# Mutating a minibinder against a TetR family regulator

The target is a TetR family transcriptional regulator from Paracoccaceae.

Target sequence: MDQATAPDKDLSITQAALRAFALYGYRRTSMEDIAQGAGMSRAALYLRFKNKEDIFRSLVRQYYATALSDMAPALSRTDQDAETTLSAALQAKNGAMMELLLTSPHGHELLDAGFAIGADIVAEGEARMTDLLAGFFDARGLAAGYGTPQSFAQMVMAALKGFKTSAADFDALVTSQQQLVRLIARALERDVG

Starting binder: MSRRRRGRFDPEDLEELREIIARDLRQYFERARERGIDINSPRGREQLRGIMVLKDFALSQEQ

The two are predicted to dock like this:
Amino acid sequence: MDQATAPDKDLSITQAALRAFALYGYRRTSMEDIAQGAGMSRAALYLRFKNKEDIFRSLVRQYYATALSDMAPALSRTDQDAETTLSAALQAKNGAMMELLLTSPHGHELLDAGFAIGADIVAEGEARMTDLLAGFFDARGLAAGYGTPQSFAQMVMAALKGFKTSAADFDALVTSQQQLVRLIARALERDVG
Amino acid sequence: MSRRRRGRFDPEDLEELREIIARDLRQYFERARERGIDINSPRGREQLRGIMVLKDFALSQEQ
Repeated sequence: MDQATAPDKDLSITQAALRAFALYGYRRTSMEDIAQGAGMSRAALYLRFKNKEDIFRSLVRQYYATALSDMAPALSRTDQDAETTLSAALQAKNGAMMELLLTSPHGHELLDAGFAIGADIVAEGEARMTDLLAGFFDARGLAAGYGTPQSFAQMVMAALKGFKTSAADFDALVTSQQQLVRLIARALERDVG
Repeated sequence: MSRRRRGRFDPEDLEELREIIARDLRQYFERARERGIDINSPRGREQLRGIMVLKDFALSQEQ
């Protein structure tokens, strides 16, 4: 006998919202649209979420929770070269979210909405990802000529943000990420002290 | 006073990095035009800042 717990129901709601936002656009999606997509009444939806912004913010928190949960163990591997380790971490960072957003008609609107509506959550999540990368660079012996592990991680995170906002599609994003990973891996291998 | 630290991109890696930056800039302005984004707005400037950080890093590697 399986019944959705409160977190499982919230996940079901935010996933329905994500699909609707990506397909129809954030501004055009209503609370009623989300309720229908989640298979519940609008009244029931309002018992759990105050408004569309509240749902969107919950979705952003869930993305970072999942991405960080997957990135940390990927970056902790000590039995793989730097290129493989970083590639896996960036795949974890992409998750299913980036492919959906970059293949959907309104995915870029949702990326832009993150800047405006979820900015505090994004900033915190990005800072935590930066810390994970900094720890990886420190553990792999990043040479000082590239900067501190923290400043280099900040640069990498900024580059990844640039790829996300400029890429025409998901394949372009992955290609740019892979190119950067190869450059970094060569730097780590060449300059390990 | 000499520098003995290693740790910067060699010329070929640096050129590849410059190619990434150039591609990002072209694609950013193309996307901005297509979607009607005001590149001088706070959102437009924030999107560009990521590319400019990478450019600043590339410049720091030229010596």

Every structure and effect described here comes from computer prediction, not measurement.

## 1. Arg23Leu/Gln61Trp

Binder Arg23, in helix 1, hydrogen-bonds to target Ser176 and Gln179, while Gln61, in helix 2, bonds to the target's Gly145 backbone. Replacing both is predicted to be very harmful. No reliable pose emerges, perhaps because the hydrophobic replacements cannot reproduce those bonds.

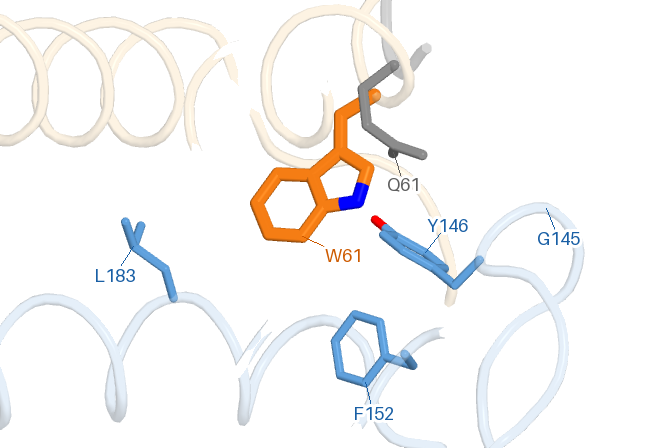
Gln61Trp near target Gly145, Tyr146 and Phe152, with the old side chain gray, the new one orange and target residues blue. The close-ups each come from a single predicted structure, whose polar contacts are dashed; the text goes by what most predictions agree on, which may be fewer bonds.

## 2. Gln61Ile

This variant changes only the glutamine that bonds to target Gly145. It is predicted to impair binding severely. Ile61 rests against target Tyr146, but that apparently cannot replace a polar contact near the helix's end.

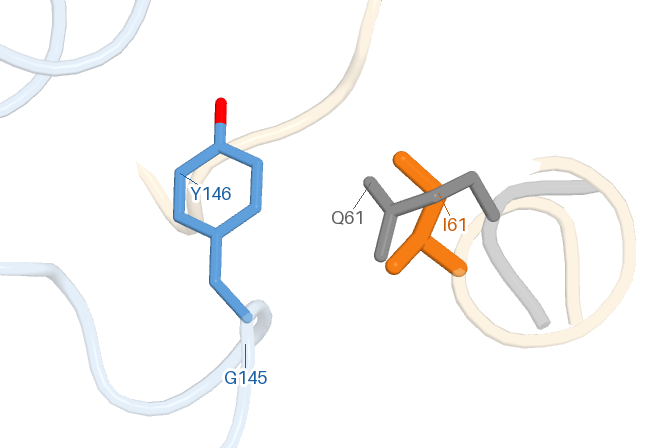
Gln61Ile with target Gly145 and Tyr146.

## 3. Glu16Leu

In helix 1, Glu16 lies against target Leu183, hydrogen-bonds to Gln179 and forms a salt bridge with Arg186. Leucine here is predicted to be harmful. Only the Leu183 contact survives, suggesting that the carboxylate matters.

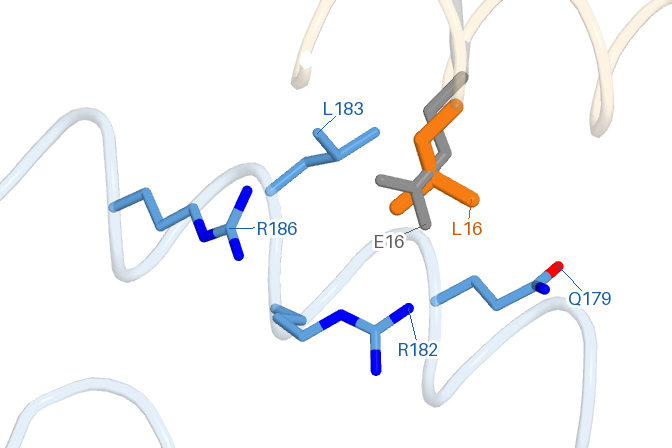
Glu16Leu among target Gln179, Leu183 and Arg186.

## 4. Phe9Ala

From the binder's N-terminal loop, Phe9 nestles against target Tyr146, Leu183 and Ala187. Trimming it to alanine is predicted to impair binding greatly. The pose becomes uncertain, probably because a methyl group cannot cover this hydrophobic patch.

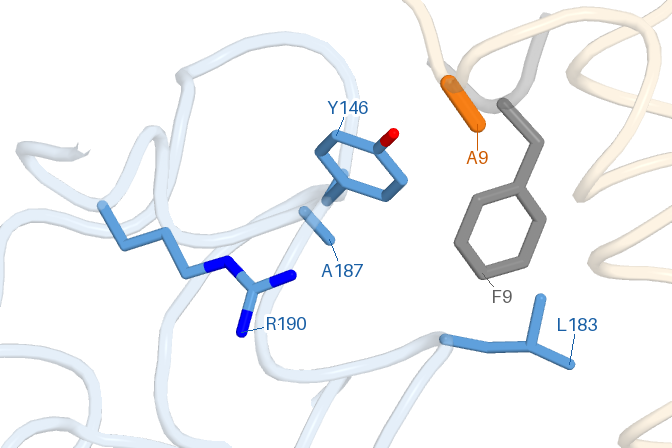
Phe9Ala near target Tyr146, Leu183 and Ala187.

## 5. Arg6Tyr/Asp13Ala/Phe57Trp

Loop residue Arg6 grazes target Ala143 and Gly145. Asp13, in helix 1, touches Leu183 and pairs with Arg186 and Arg190, while Phe57, in helix 2, sits against Tyr146, Phe152 and Met155. Together the mutations are predicted to be very harmful, leaving no dependable pose. Lost salt bridges or an oversized ring could be responsible.

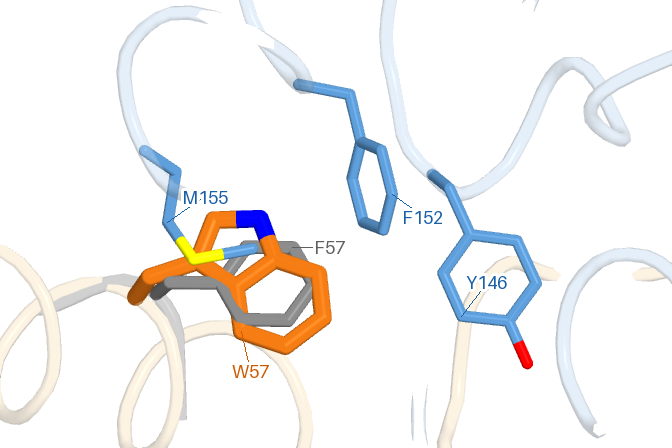
Phe57Trp beside target Tyr146, Phe152 and Met155.

## 6. Gly50Pro

Gly50, in helix 2, only brushes target Ala158 and Ala159. Proline is predicted to improve binding, and this becomes the best design so far. Its ring presses against Ala158 and Lys161, although binder Glu46, Gln47 and Val53 each lose a contact. Proline often disrupts helices, but here it may fill space that glycine leaves empty.

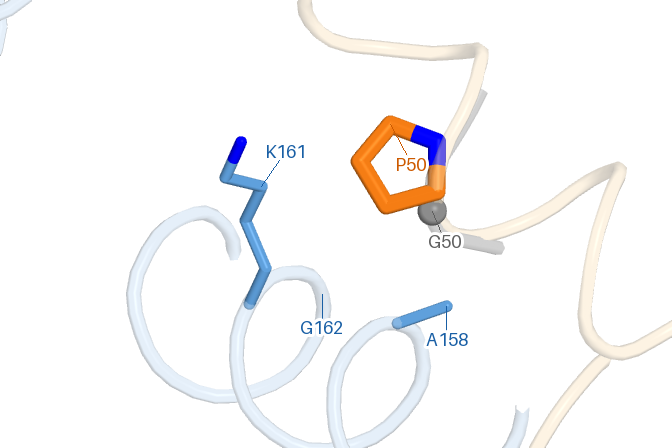
Gly50Pro with target Ala158, Lys161 and Gly162.

## 7. Glu16Asp/Arg35Lys

Both helix 1 mutations preserve charge: Glu16 contacts target Gln179, Leu183 and Arg186, and Arg35 leans on His108. The pair is predicted to be harmless, but offers no gain and is not kept. Asp16 loses Gln179 yet retains Leu183 and the Arg186 salt bridge, while Lys35 has no stable partner. Given the leucine result, charge seems more important than length at position 16.

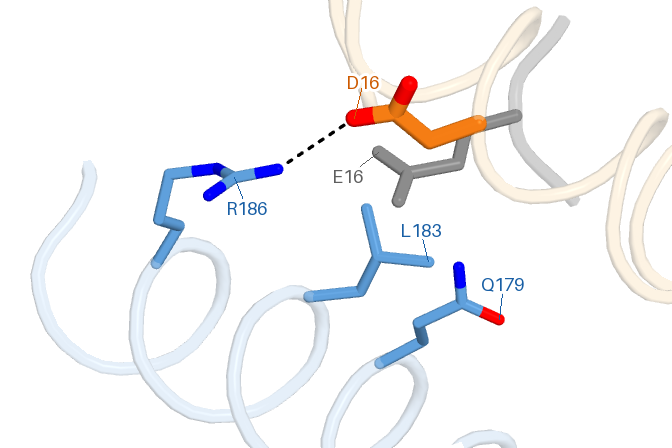
Glu16Asp with target Gln179, Leu183 and Arg186.

## 8. Ile20Tyr/Ile51His

Ile20, in helix 1, fits against target Phe163 and Gln179, whereas Ile51, in helix 2, has no lasting target contact. This variant is predicted to impair binding badly, and its placement is uncertain. Tyrosine may crowd the interface, or histidine may disturb the binder's fold.

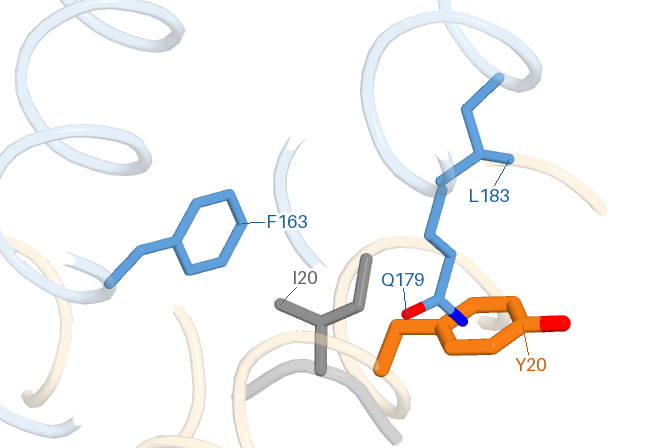
Ile20Tyr overlaid on the earlier pose, near target Phe163, Gln179 and Leu183.

## 9. Leu17Ser/Arg43Tyr/Leu54Val

Leu17, in helix 1, lightly touches target Leu183. In helix 2, Arg43 skims Asp112, and Leu54 lies against Met155 and Ala159. The combination is predicted to be very harmful, with no trustworthy pose. Shrinking both leucines may weaken hydrophobic packing, though no single mutation can be blamed.

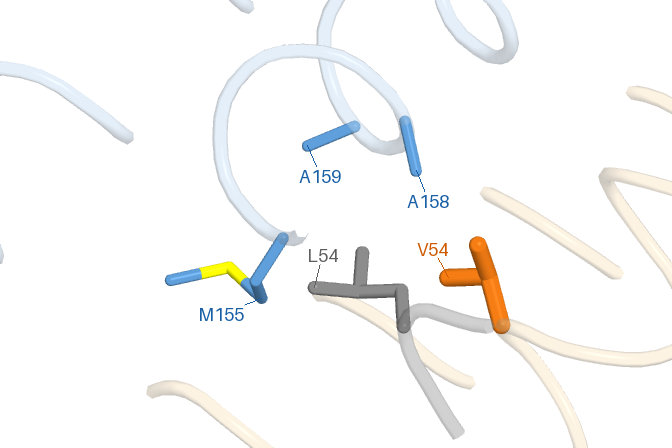
Leu54Val overlaid on the earlier pose, near target Met155, Ala158 and Ala159.

## 10. Arg4Pro/Asp10Ser

In the loop, Arg4 touches target Gly141 and bonds to the Leu142 backbone, while Asp10 pairs with Arg190. These mutations are predicted to leave binding about the same and are set aside. Pro4 makes no steady contact and Ser10 only grazes Arg190, so the original interactions look dispensable.

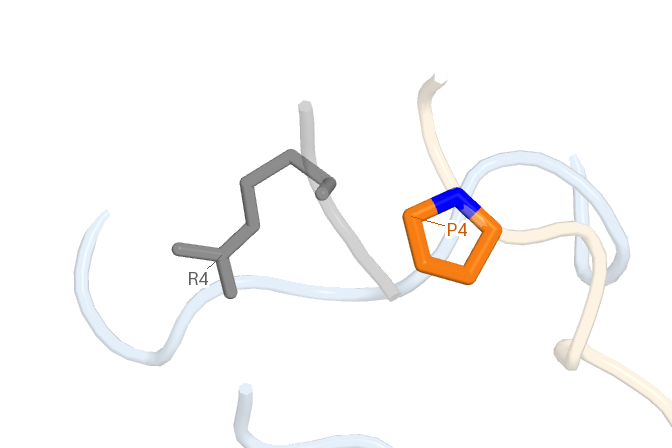
Arg4Pro with the old binder overlaid on the new pose and no target residue close enough to draw.

## 11. Arg4Pro

Now only Arg4, the partner of target Gly141 and Leu142, is replaced. The mutation is predicted to be harmless, and the best design so far stays unchanged. Proline again finds no stable partner, suggesting that this end of the loop contributes little.

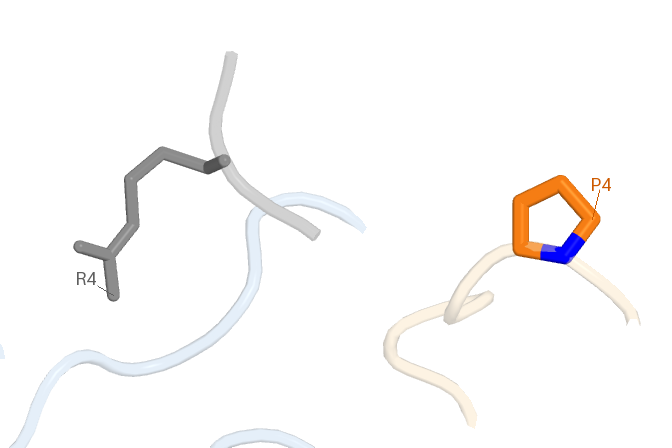
Arg4Pro alone, with the old binder overlaid on the new pose and no target residue within drawing range.

## 12. Asp24Phe

Asp24, in helix 1, touches target Phe163 and hydrogen-bonds to Ser166. An aromatic ring here is predicted to impair binding. Phe24 trades both contacts for one with Gly162, and may be too bulky so close to the target helix.

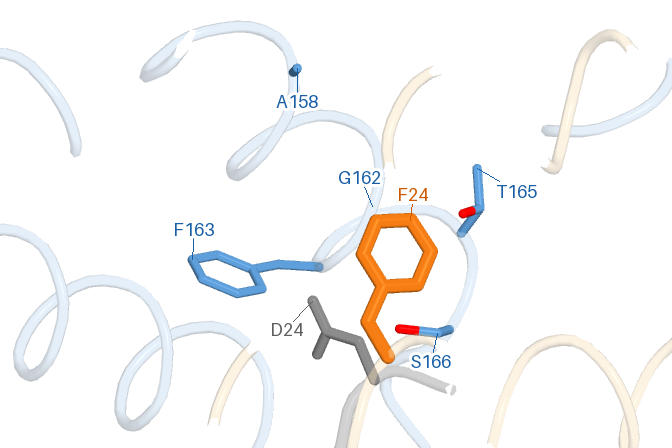
Asp24Phe with target Gly162, Phe163 and Ser166.

## 13. Arg4Pro/Gln27Glu

Besides replacing Arg4, which contacts target Gly141 and Leu142, this variant changes helix 1 residue Gln27, which touches and hydrogen-bonds to Ser166. The pair is predicted to be helpful, and both mutations are carried forward. Pro4 remains unengaged, and Glu27 touches Ser166 without the hydrogen bond. Since Arg4Pro alone is neutral, Gln27Glu probably supplies the gain, though the contacts do not explain why.

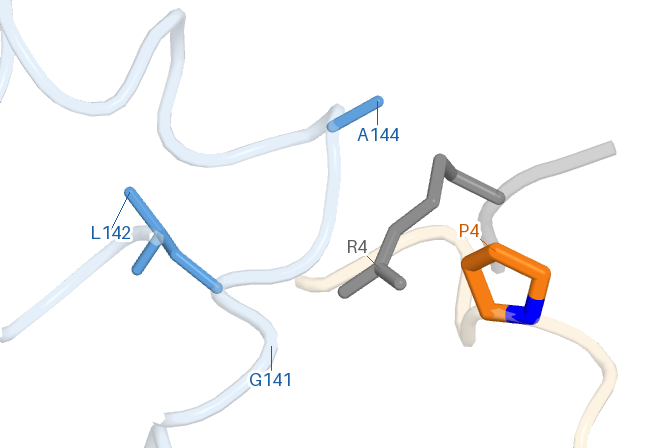
Arg4Pro near target Gly141, Leu142 and Ala144.

## 14. Asp13Glu

Asp13 sits against target Leu183 and forms salt bridges with Arg186 and Arg190. Lengthening it by one carbon is predicted to be very harmful. No convincing pose remains despite the preserved charge, so the exact reach of the carboxylate probably matters.

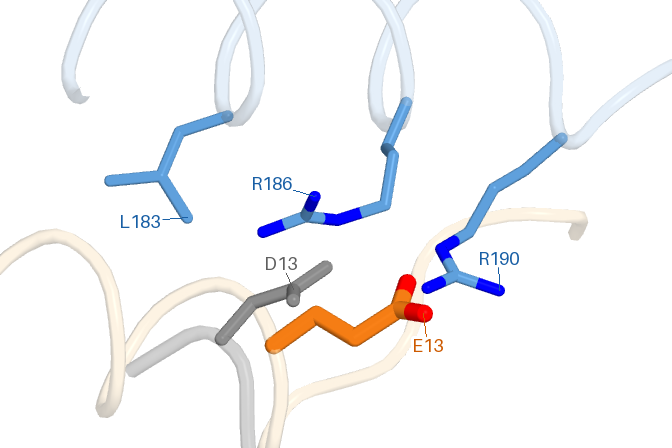
Asp13Glu overlaid on the earlier pose, near target Leu183, Arg186 and Arg190.

## 15. Ile20Leu/Asp24Ala/Leu54Phe

Ile20 contacts target Phe163 and Gln179, Asp24 touches Phe163, and Leu54 meets Met155 and Ala159. Changing all three is predicted to impair binding sharply. Leu20 adds Leu180 and Ala24 adds Ala159 and Gly162, while Phe54 keeps only Met155. The binder shifts, and its loop loses the backbone bonds to Tyr146 and the salt bridge to Arg190. The larger ring may force this movement, but it is not tested alone.

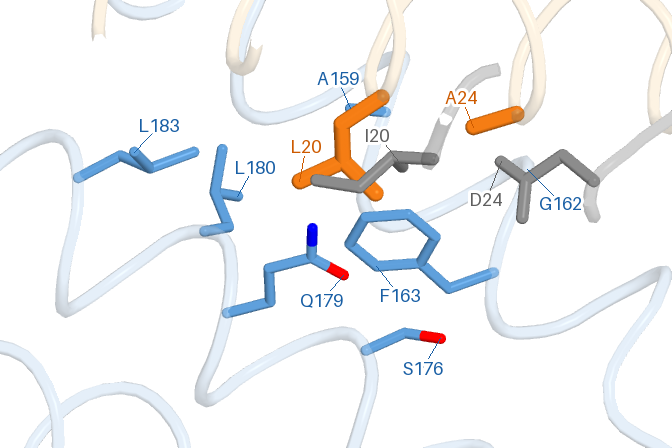
Ile20Leu and Asp24Ala with target Ala159, Gly162, Phe163, Gln179 and Leu180.

## 16. Arg8Tyr/Phe9Tyr/Asp24Gly

The backbone of loop residue Arg8 bonds to target Tyr146. Phe9 covers Tyr146, Leu183 and Ala187, and Asp24 touches Phe163. This variant is predicted to be highly harmful. The binder adopts a different pose, with Tyr8 bonding backbone to backbone with Arg186, Tyr9 against Gly145 and Tyr146, and Gly24 scarcely reaching Gly162. The hydroxyl at position 9 may suit the hydrophobic patch poorly, or glycine may loosen helix 1.

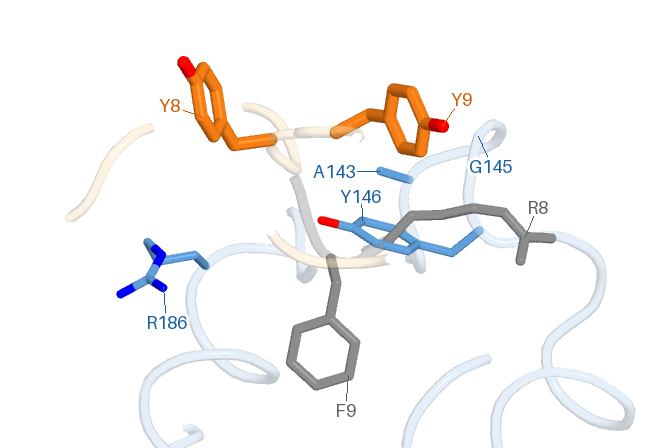
Arg8Tyr and Phe9Tyr near target Gly145, Tyr146 and Arg186, with the old binder overlaid on the new pose.

## 17. Ile20Leu/Asp24Ala/Gln47Asp

Ile20 and Asp24 both rest on target Phe163, with Ile20 also touching Gln179. Gln47, in helix 2, hydrogen-bonds to Asp112. The three mutations are predicted to improve binding, giving a new best design so far. Leu20 spans Phe163, Ser176, Gln179 and Leu180; Ala24 keeps Phe163 and makes a backbone hydrogen bond to Ser166; and Asp47 lies against Thr165.

Closer packing around Phe163 may explain the gain. The contrast with variant 15 casts suspicion on Leu54Phe, although Gln47Asp also differs between them.

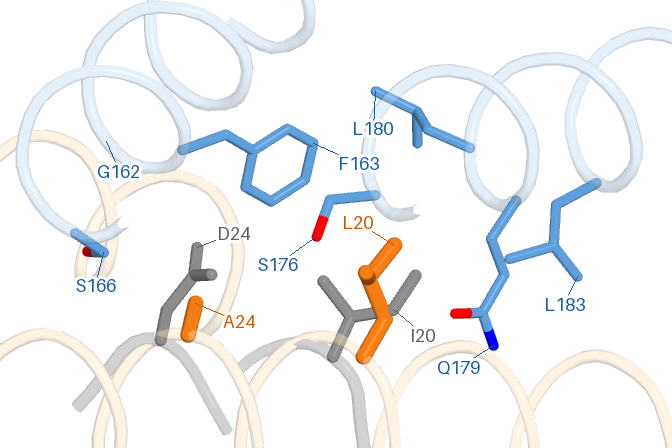
Ile20Leu and Asp24Ala with target Phe163, Ser166, Ser176, Gln179 and Leu180.

## 18. Arg6Glu

Loop residue Arg6 makes only glancing contact with target Ala143, Gly145 and Asp191. Reversing its charge is predicted to be harmless, and the mutation is not adopted. Glu6 bonds backbone to backbone with Gly145, an interaction that needs no particular side chain.

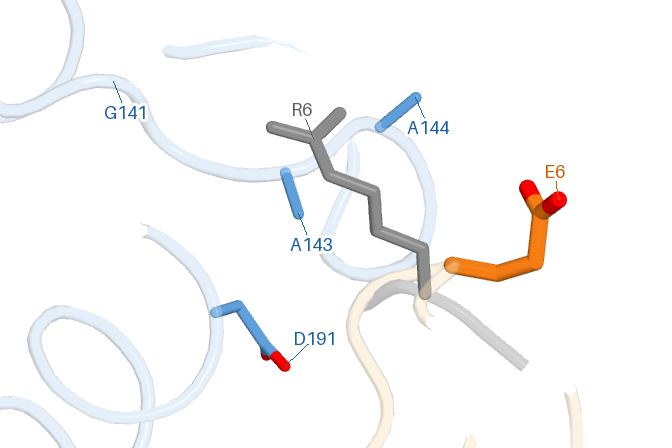
Arg6Glu near target Gly141, Ala143, Ala144 and Asp191.

## What this target wants from a binder

The best design overall is variant 17, carrying Arg4Pro/Ile20Leu/Asp24Ala/Gln27Glu/Gln47Asp/Gly50Pro. It is predicted to bind far better than the starting binder, with a confidently modelled interface.

Final binder: MSRPRRGRFDPEDLEELRELIARALREYFERARERGIDINSPRGREDLRPIMVLKDFALSQEQ

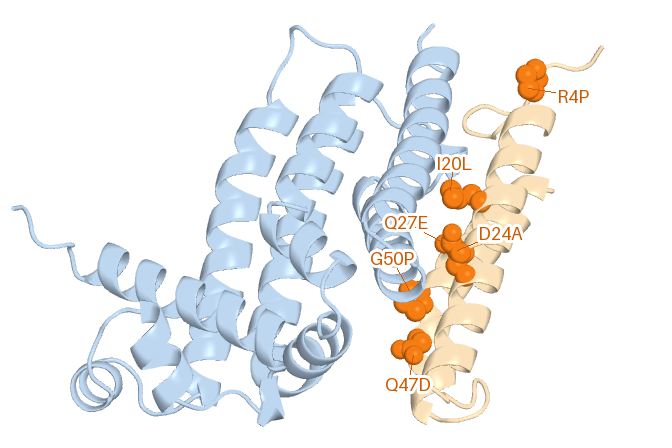
The final complex, with the target pale blue, the binder pale orange and the mutated side chains as orange spheres.

The predictions favor hydrophobic side chains of well-matched size. Binder Phe9 covers target Tyr146, Leu183 and Ala187, and Pro50 sits against Ala158 and Lys161. Leu20 and a small Ala24 flank Phe163, though they are supported only as part of a combination. Binder Leu54 and Phe57, changed only alongside other residues, continue the packing over target Ala159, Met155 and Phe152.

Around this core, the predictions favor acids facing target Arg186 and Arg190: specifically aspartate at binder position 13, and either aspartate or glutamate at 16. They also prefer glutamate at 27, beside target Ser166, and glutamine at 61, near Gly145 and Tyr146. Binder positions 4, 6, 10 and 35 appear tolerant.

They disfavor shrinking Phe9, lengthening Asp13, placing a bulky ring at 24, and putting hydrophobic residues at 16 or 61. Extra contacts also offer no assured gain when the binder shifts and its loop loses the backbone bonds to target Tyr146.